Mutating a nanobody against an archaeal epimerase/dehydratase domain protein

A phenylalanine on one of the target's helices marks this site, meeting side chains from the starting nanobody's CDR1, CDR3 and framework. The target is an NAD-dependent epimerase/dehydratase domain-containing protein from a Methanosarcinales archaeon, possibly only one domain of it.

Target: MNNYFQGAYKGKRILITGHTGFKGSWLSLWLKEIGADIIGYALEPPTKPNLFEALSLGEKITHIIGDVRNEEHLLSVFEKYKP

Starting nanobody: DVQLVESGGGLVQAGGSLRLSCAASGFTFSDYNMYWGRQAPGKGREWVSGIRAGTGATAYASSVKGRFTISRDNAKNTLYLQMNNLKPEDTALYYCVKINGIRIGDIEIFDLDPYWGQGTQVTVSS

Structure prediction before any mutation:
Amino acid sequence: MNNYFQGAYKGKRILITGHTGFKGSWLSLWLKEIGADIIGYALEPPTKPNLFEALSLGEKITHIIGDVRNEEHLLSVFEKYKP
Amino acid sequence: DVQLVESGGGLVQAGGSLRLSCAASGFTFSDYNMYWGRQAPGKGREWVSGIRAGTGATAYASSVKGRFTISRDNAKNTLYLQMNNLKPEDTALYYCVKINGIRIGDIEIFDLDPYWGQGTQVTVSS
Repeated sequence: MNNYFQGAYKGKRILITGHTGFKGSWLSLWLKEIGADIIGYALEPPTKPNLFEALSLGEKITHIIGDVRNEEHLLSVFEKYKP
Repeated sequence: DVQLVESGGGLVQAGGSLRLSCAASGFTFSDYNMYWGRQAPGKGREWVSGIRAGTGATAYASSVKGRFTISRDNAKNTLYLQMNNLKPEDTALYYCVKINGIRIGDIEIFDLDPYWGQGTQVTVSS
């Protein structure tokens, strides 16, 4: 798992949906630590307390509030953050 | 090797229609979201439209919404763009685009450095 992700994502600009959930927050932090440039796209964190806020992830990555079902909004994010 | 080969471009009068095709190979086409991009002369690349794997949900840039229709045929590994009511500002090199991604449960991870095809030229005269 670690070697695959390091090879696939180190130095890359990555958009992660669901980064405000528990698993998404851990994955986002881990990919950031291996060297990916992370853009998160998700609804507000679903719980209080939540891991996203506990990790101060909004200060560590680009964080966008959005709904993955809003396809035009998601396309606009791809446009804005294309390399 | 991933290959994306666009066709169907050409010269058309304003108000006319064209249908672009993109033949895809080297990957499981039905698993991937697919997109059209374009680059007008002297301008940067811009996104035009996208279609999701699975759901088939579509998205369009505001400049083409209502005039262009993206579709896919997973059995033929082909992406389409039906372009109606074409305008001179639609003149561009049109690219078939694949964004690499994986799904882990409800999480999607997209590599924002996509594969671009070679492009097909669309020229709209007034």

Numbering is sequential along each chain, with no antibody scheme. On one side of that phenylalanine, Phe78, the binder's CDR3 pairs with the target strand spanning Arg13 to Thr17. On the other, CDR2 and the framework cover target Glu71, Glu72, Leu75 and Glu79.

All structures and binding effects here come from computation, not measurement. Each candidate mutates the parent, meaning the best binder so far, and is compared with it.

1. Q: Is predicted binding up, down or flat after Y35L and L112Y? A: Far down. In the parent, binder Tyr35 rests on target Leu75 and Phe78, while Leu112 nestles among target Arg13, Ile14, Leu15, Phe78 and Pro83. The candidate has no reliable bound structure. Tyrosine may be too bulky at 112, though the two effects cannot be separated.

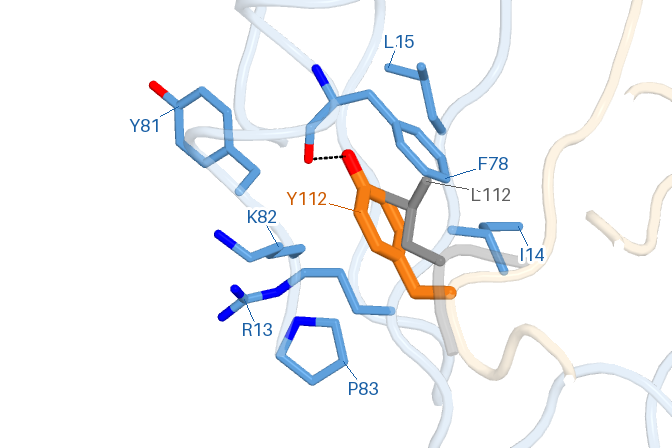
L112Y, with the old side chain gray and the new one orange, among blue target residues including Arg13, Leu15 and Phe78. The close-ups each come from a single predicted structure, whose polar contacts are dashed; a bond that most other predictions lack is treated as absent in the text.

2. Q: How would you characterise binding with Y35H and T58R? A: Severely impaired, by prediction. Histidine puts a smaller, more polar ring where the binder meets target Leu75 and Phe78. Arginine replaces a threonine that only grazes target Glu71 and Glu72. Its charge looks complementary, yet no convincing complex emerges, and the cause is unclear.

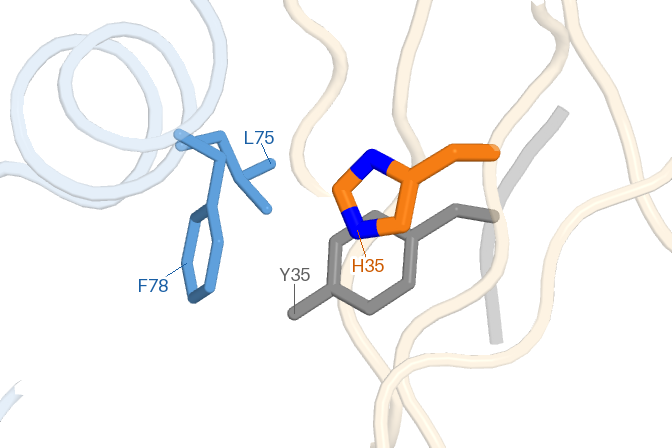
Y35H beside target Leu75 and Phe78.

3. Q: What do R52F and A59L do to binding? A: They are predicted to weaken it greatly, leaving the binder's placement uncertain. Binder Arg52 forms a salt bridge with target Glu71, which phenylalanine cannot do. Binder Ala59 fits against target Glu71, Glu72 and Leu75, where leucine may crowd the helix.

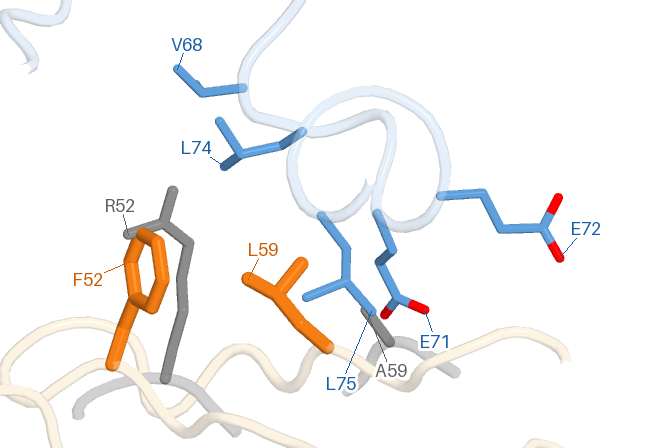
A59L and R52F near target Glu71, Glu72 and Leu75.

4. Q: I need a binder at least as good as the parent. Does R52F with F110M clear that bar? A: No, its predicted binding falls far short, with no dependable docking. Besides removing the charge that pairs with target Glu71, it trades the CDR3 ring lying against target Leu15 and Phe78 for a flexible chain, probably a poorer fit.

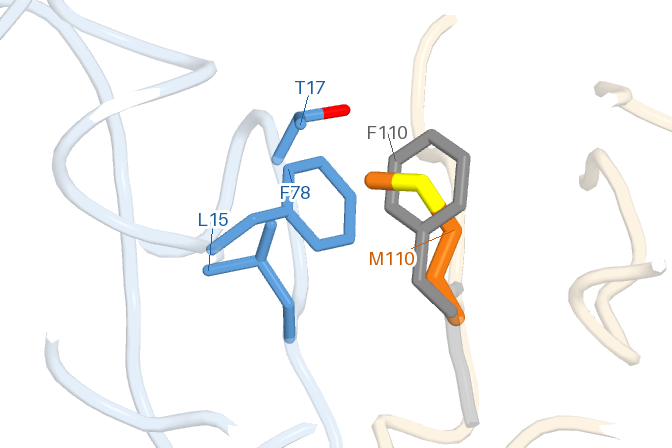
F110M with target Leu15, Thr17 and Phe78.

5. Q: Is there any binding benefit from I107V and D113M? A: None; the pair is a predicted liability. Binder Ile107 sits against target Lys23 and Gly24, which the shorter valine only skims. Met113 makes firmer contact with target Pro83 than aspartate does, but apparently this does not compensate.

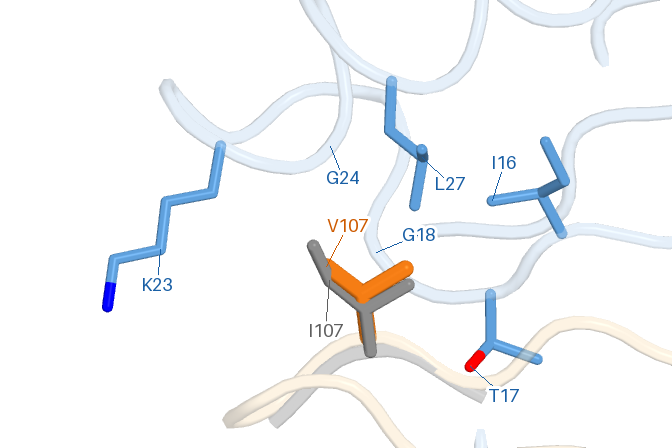
I107V near target Lys23, Gly24 and Leu27.

6. Q: If T58H and I102L were adopted, would they be worth keeping? A: Yes, predicted binding improves, and both enter the parent. In CDR3, Leu102 settles against target Phe5, which isoleucine only brushes. His58 stays marginal beside target Glu71, while binder Lys65 gains packing against target Glu72. The added contact may help, but neither mutation can be credited alone.

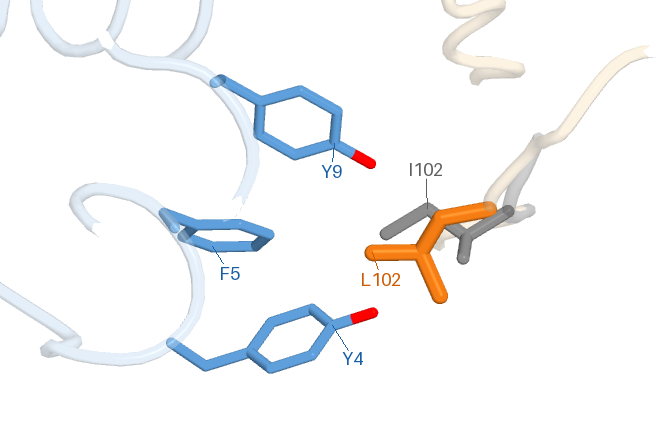
I102L with target Tyr4, Phe5 and Tyr9.

7. Q: Up, down or flat: where does modelled binding go after E108Y and I109L? A: Sharply down. Tyr108 retains the backbone hydrogen bonds to target Thr17 and adds packing there. Leu109 keeps isoleucine's target partners, Tyr9, Ile14, Ile16 and Leu27, and also reaches Leu31. Further contacts appear elsewhere, so the contacts do not explain the decline.

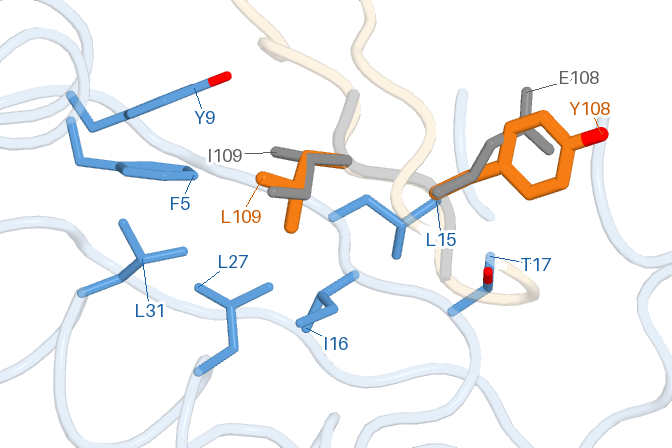
I109L and E108Y near target Tyr9, Ile16, Thr17, Leu27 and Leu31.

8. Q: What is the binding outcome of A59N and F110N? A: Heavily impaired binding is predicted, with no trustworthy arrangement of the chains. Polar amides replace the binder's methyl group against target Leu75 and its ring against target Leu15 and Phe78. Those hydrophobic side chains offer asparagine no hydrogen bonds, which probably makes burying it costly.

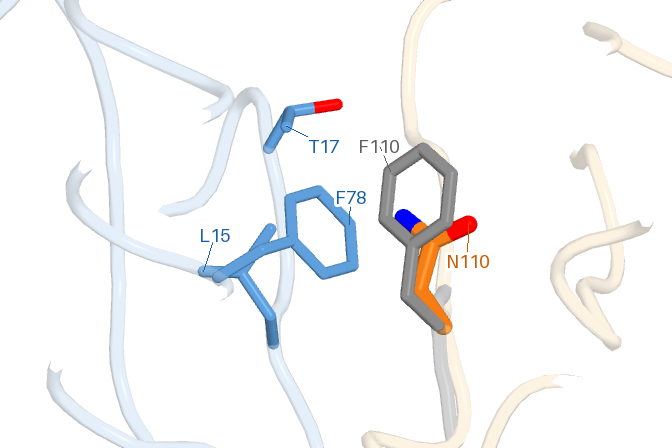
F110N beside target Leu15, Thr17 and Phe78.

9. Q: What do L112F and D113E do to binding? A: They weaken it greatly in the model, which finds no secure fit. Binder Leu112 lies between the target's strand and its Phe78, Tyr81 and Pro83, where even a nonpolar ring may be too large. D113E lengthens an acid that hardly reaches target Pro83.

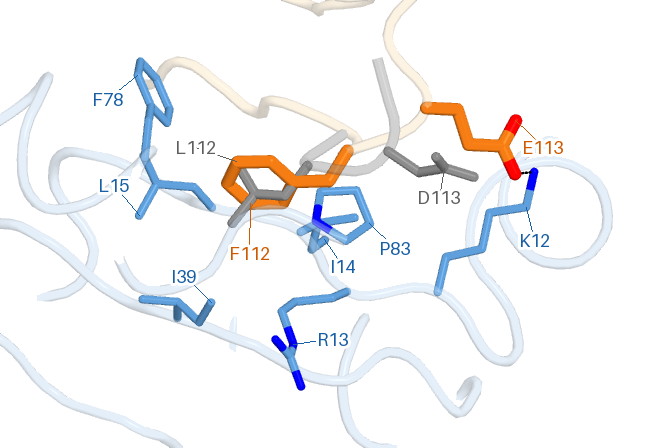
L112F and D113E near target Arg13, Leu15, Phe78 and Pro83.

10. Q: Does a candidate with R52F and L112D at least match the parent? A: No, it is predicted to fall well short and lacks a credible complex. It gives up the arginine that pairs with target Glu71 and puts a charge where leucine meets target Leu15 and Phe78. Stripping water from that carboxylate is probably expensive.

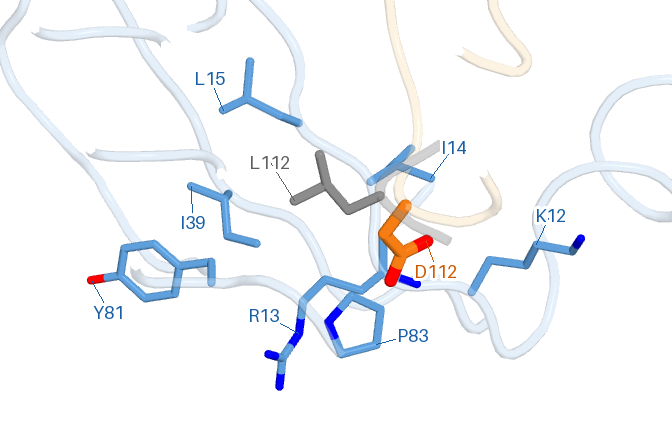
L112D, overlaid on the parent's pose, near target Arg13, Leu15 and Tyr81.

11. Q: Does binding benefit from Y35F and L112F? A: No, they are a large predicted liability, and the binding mode becomes uncertain. The binder's ring beside target Leu75 and Phe78 loses only a hydroxyl. Suspicion therefore falls on the extra bulk at 112, shared with candidate 9, although it is not isolated.

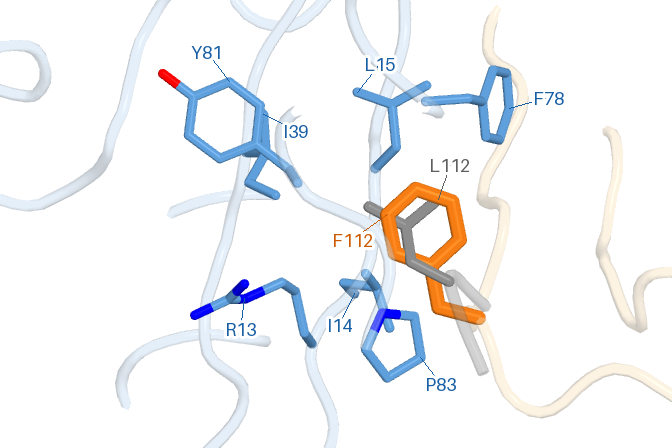
L112F among target Leu15, Phe78, Tyr81 and Pro83.

12. Q: Would Y35T and L112Y be worth keeping? A: No, predicted binding declines steeply, with no settled structure. Threonine shortens the binder's reach toward target Leu75 and Phe78, and tyrosine replaces the leucine beside the target strand. A ring at 112 fares badly with each partner mutation, suggesting limited room.

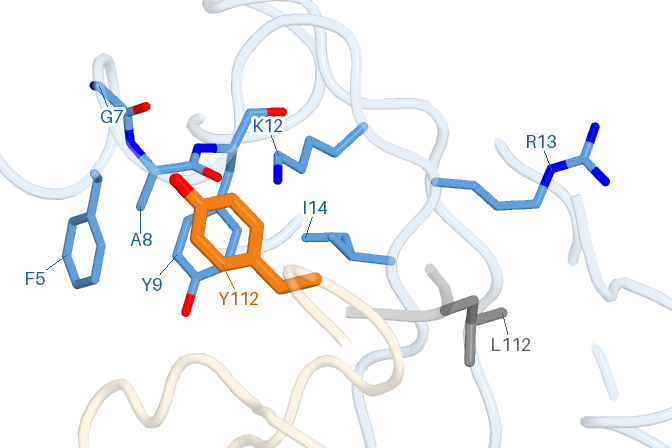
L112Y, superimposed on the parent's pose, with target Tyr9, Lys12, Arg13 and Ile14.

13. Q: Is computed binding up, down or flat after Y35G and D113A? A: Up, and this candidate becomes the parent. Gly35 gives up tyrosine's packing against target Leu75 and Phe78, while Ala113, like aspartate, only grazes target Pro83. Binder Ile99, Leu102 and Ile107 also lose packing against target Phe5, Phe78 and Ile16 between them. These losses do not explain the gain, but Tyr35 is evidently dispensable in this pairing.

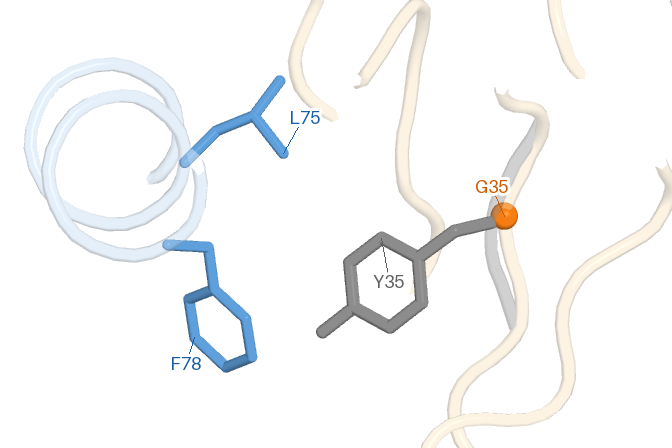
Y35G beside target Leu75 and Phe78.

14. Q: How would you describe binding with A57P and D111N? A: Greatly impaired in the prediction, without a reliable placement. Binder Asp111 forms a salt bridge with target Lys12, and asparagine lacks the necessary charge. Proline may also distort CDR2 where Ala57 leans on target Glu71.

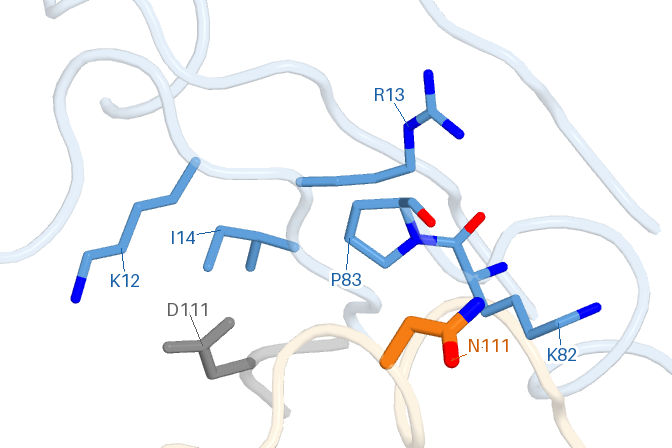
D111N, overlaid on the parent's pose, near target Lys12, Arg13 and Ile14.

15. Q: What effect do A59V and D111H have on binding? A: They are expected to weaken it severely, and no clear complex forms in the model. Valine adds branching where alanine fits against target Glu71, Glu72 and Leu75, while histidine removes the acid facing target Lys12. Crowding, lost charge pairing or both could be responsible.

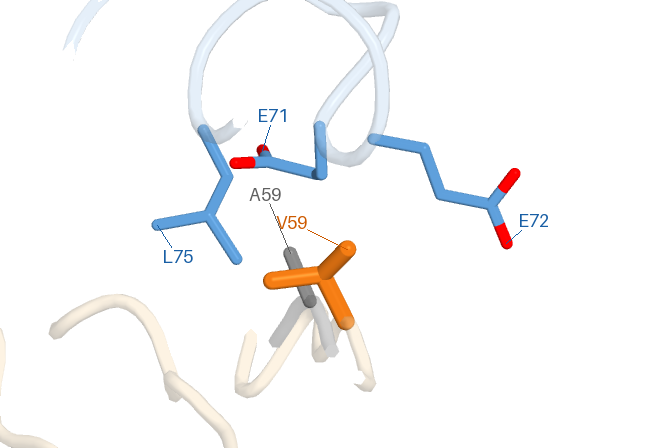
A59V with target Glu71, Glu72 and Leu75.

16. Q: With the parent as the bar, do L102I and L112I clear it? A: No, predicted binding falls far below it, and the docking is doubtful. L102I restores the original residue at a position now just brushing target Tyr9. L112I keeps size and hydrophobicity but moves the branch point, so the space among target Arg13, Leu15, Phe78 and Tyr81 may select for shape.

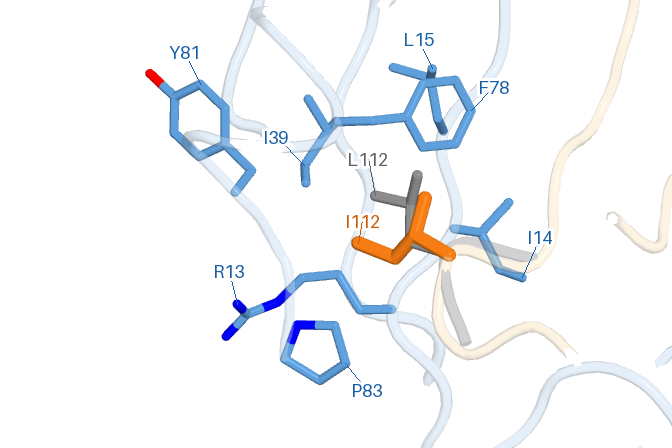
L112I among target Arg13, Leu15, Phe78 and Tyr81.

17. Q: Any binding benefit from I109L and D111E? A: None; they carry a heavy predicted cost and yield no firm pose. Leucine reshapes the binder side chain touching target Tyr9 and Leu27, and glutamate lengthens the acid paired with target Lys12. Both preserve chemistry, which points to geometry, and I109L also figures in candidate 7's decline.

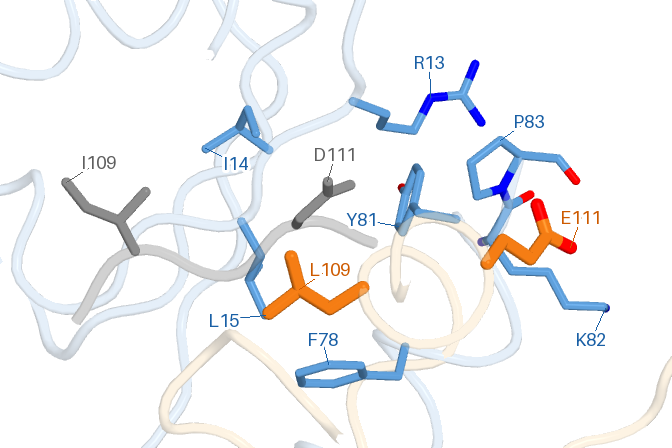
I109L and D111E, superimposed on the parent's pose, with target Arg13, Leu15 and Phe78.

18. Q: If adopted, would I104L and L112D earn their place? A: No, computed binding drops sharply, leaving no dependable structure. Binder Ile104 hardly meets target Leu27, whereas Leu112 is surrounded by target residues. As in candidate 10, a charge beside target Leu15 and Phe78 is a likely problem.

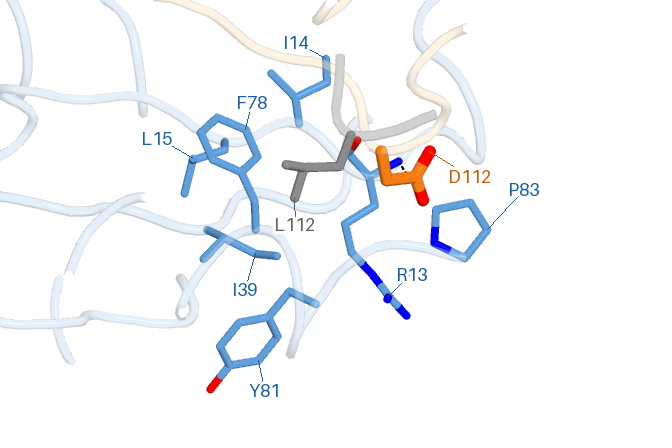
L112D among target Arg13, Leu15, Phe78 and Tyr81.

19. Q: Does predicted binding go up, go down or stay flat after D106P and I107L? A: It goes far down, with no convincing bound arrangement. Binder Asp106 only skims target Thr17, but proline restricts the backbone just before the paired strand. Leucine may also fit target Lys23 and Gly24 less well than isoleucine.

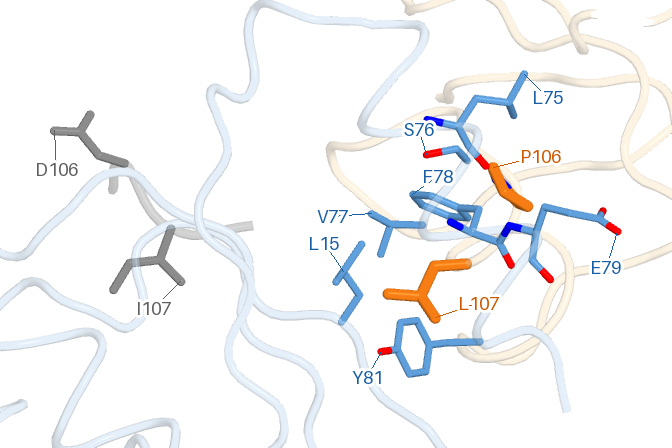
I107L and D106P, overlaid on the parent's pose, with target Leu75, Phe78 and Glu79.

The best design is candidate 13, which carries Y35G, T58H, I102L and D113A. It is predicted to bind far better than the starting nanobody, and its interface is modelled with confidence.

Final nanobody: DVQLVESGGGLVQAGGSLRLSCAASGFTFSDYNMGWGRQAPGKGREWVSGIRAGTGAHAYASSVKGRFTISRDNAKNTLYLQMNNLKPEDTALYYCVKINGLRIGDIEIFDLAPYWGQGTQVTVSS

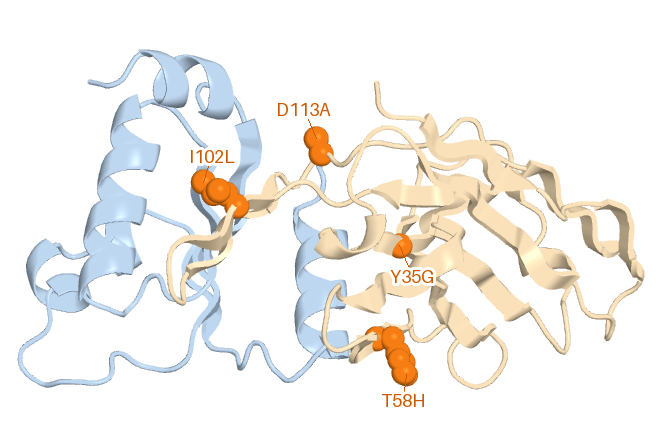
The final complex, with the target pale blue, the binder pale orange and side chains that differ from the start as orange spheres.

The predictions favor a CDR3 whose backbone at 108, 110 and 112 pairs with target Thr17, Leu15 and Arg13. Along it, they favor phenylalanine at 110 and leucine at 112 against target Leu15 and Phe78, aspartate at 111 for target Lys12, isoleucine at 109 for target Tyr9 and Leu27, and isoleucine at 107 for target Lys23 and Gly24. On the helix, binder Trp47 covers target Leu75, Phe78 and Glu79, the small Ala57 and Ala59 sit close, and binder Arg52 and Lys65 supply positive charges for target Glu71 and Glu72. Trp47 and Lys65 are never mutated, so their case rests on modelled contacts.

Because the mutations come in pairs, these preferences are inferences. The predictions argue against rings, acids or altered branching at binder position 112, larger residues at 59, loss of the ring at 110 and loss of charge at 52 or 111. They favor preserving that core, even against conservative swaps, and making changes around it, at positions such as 35, 58, 102 and 113.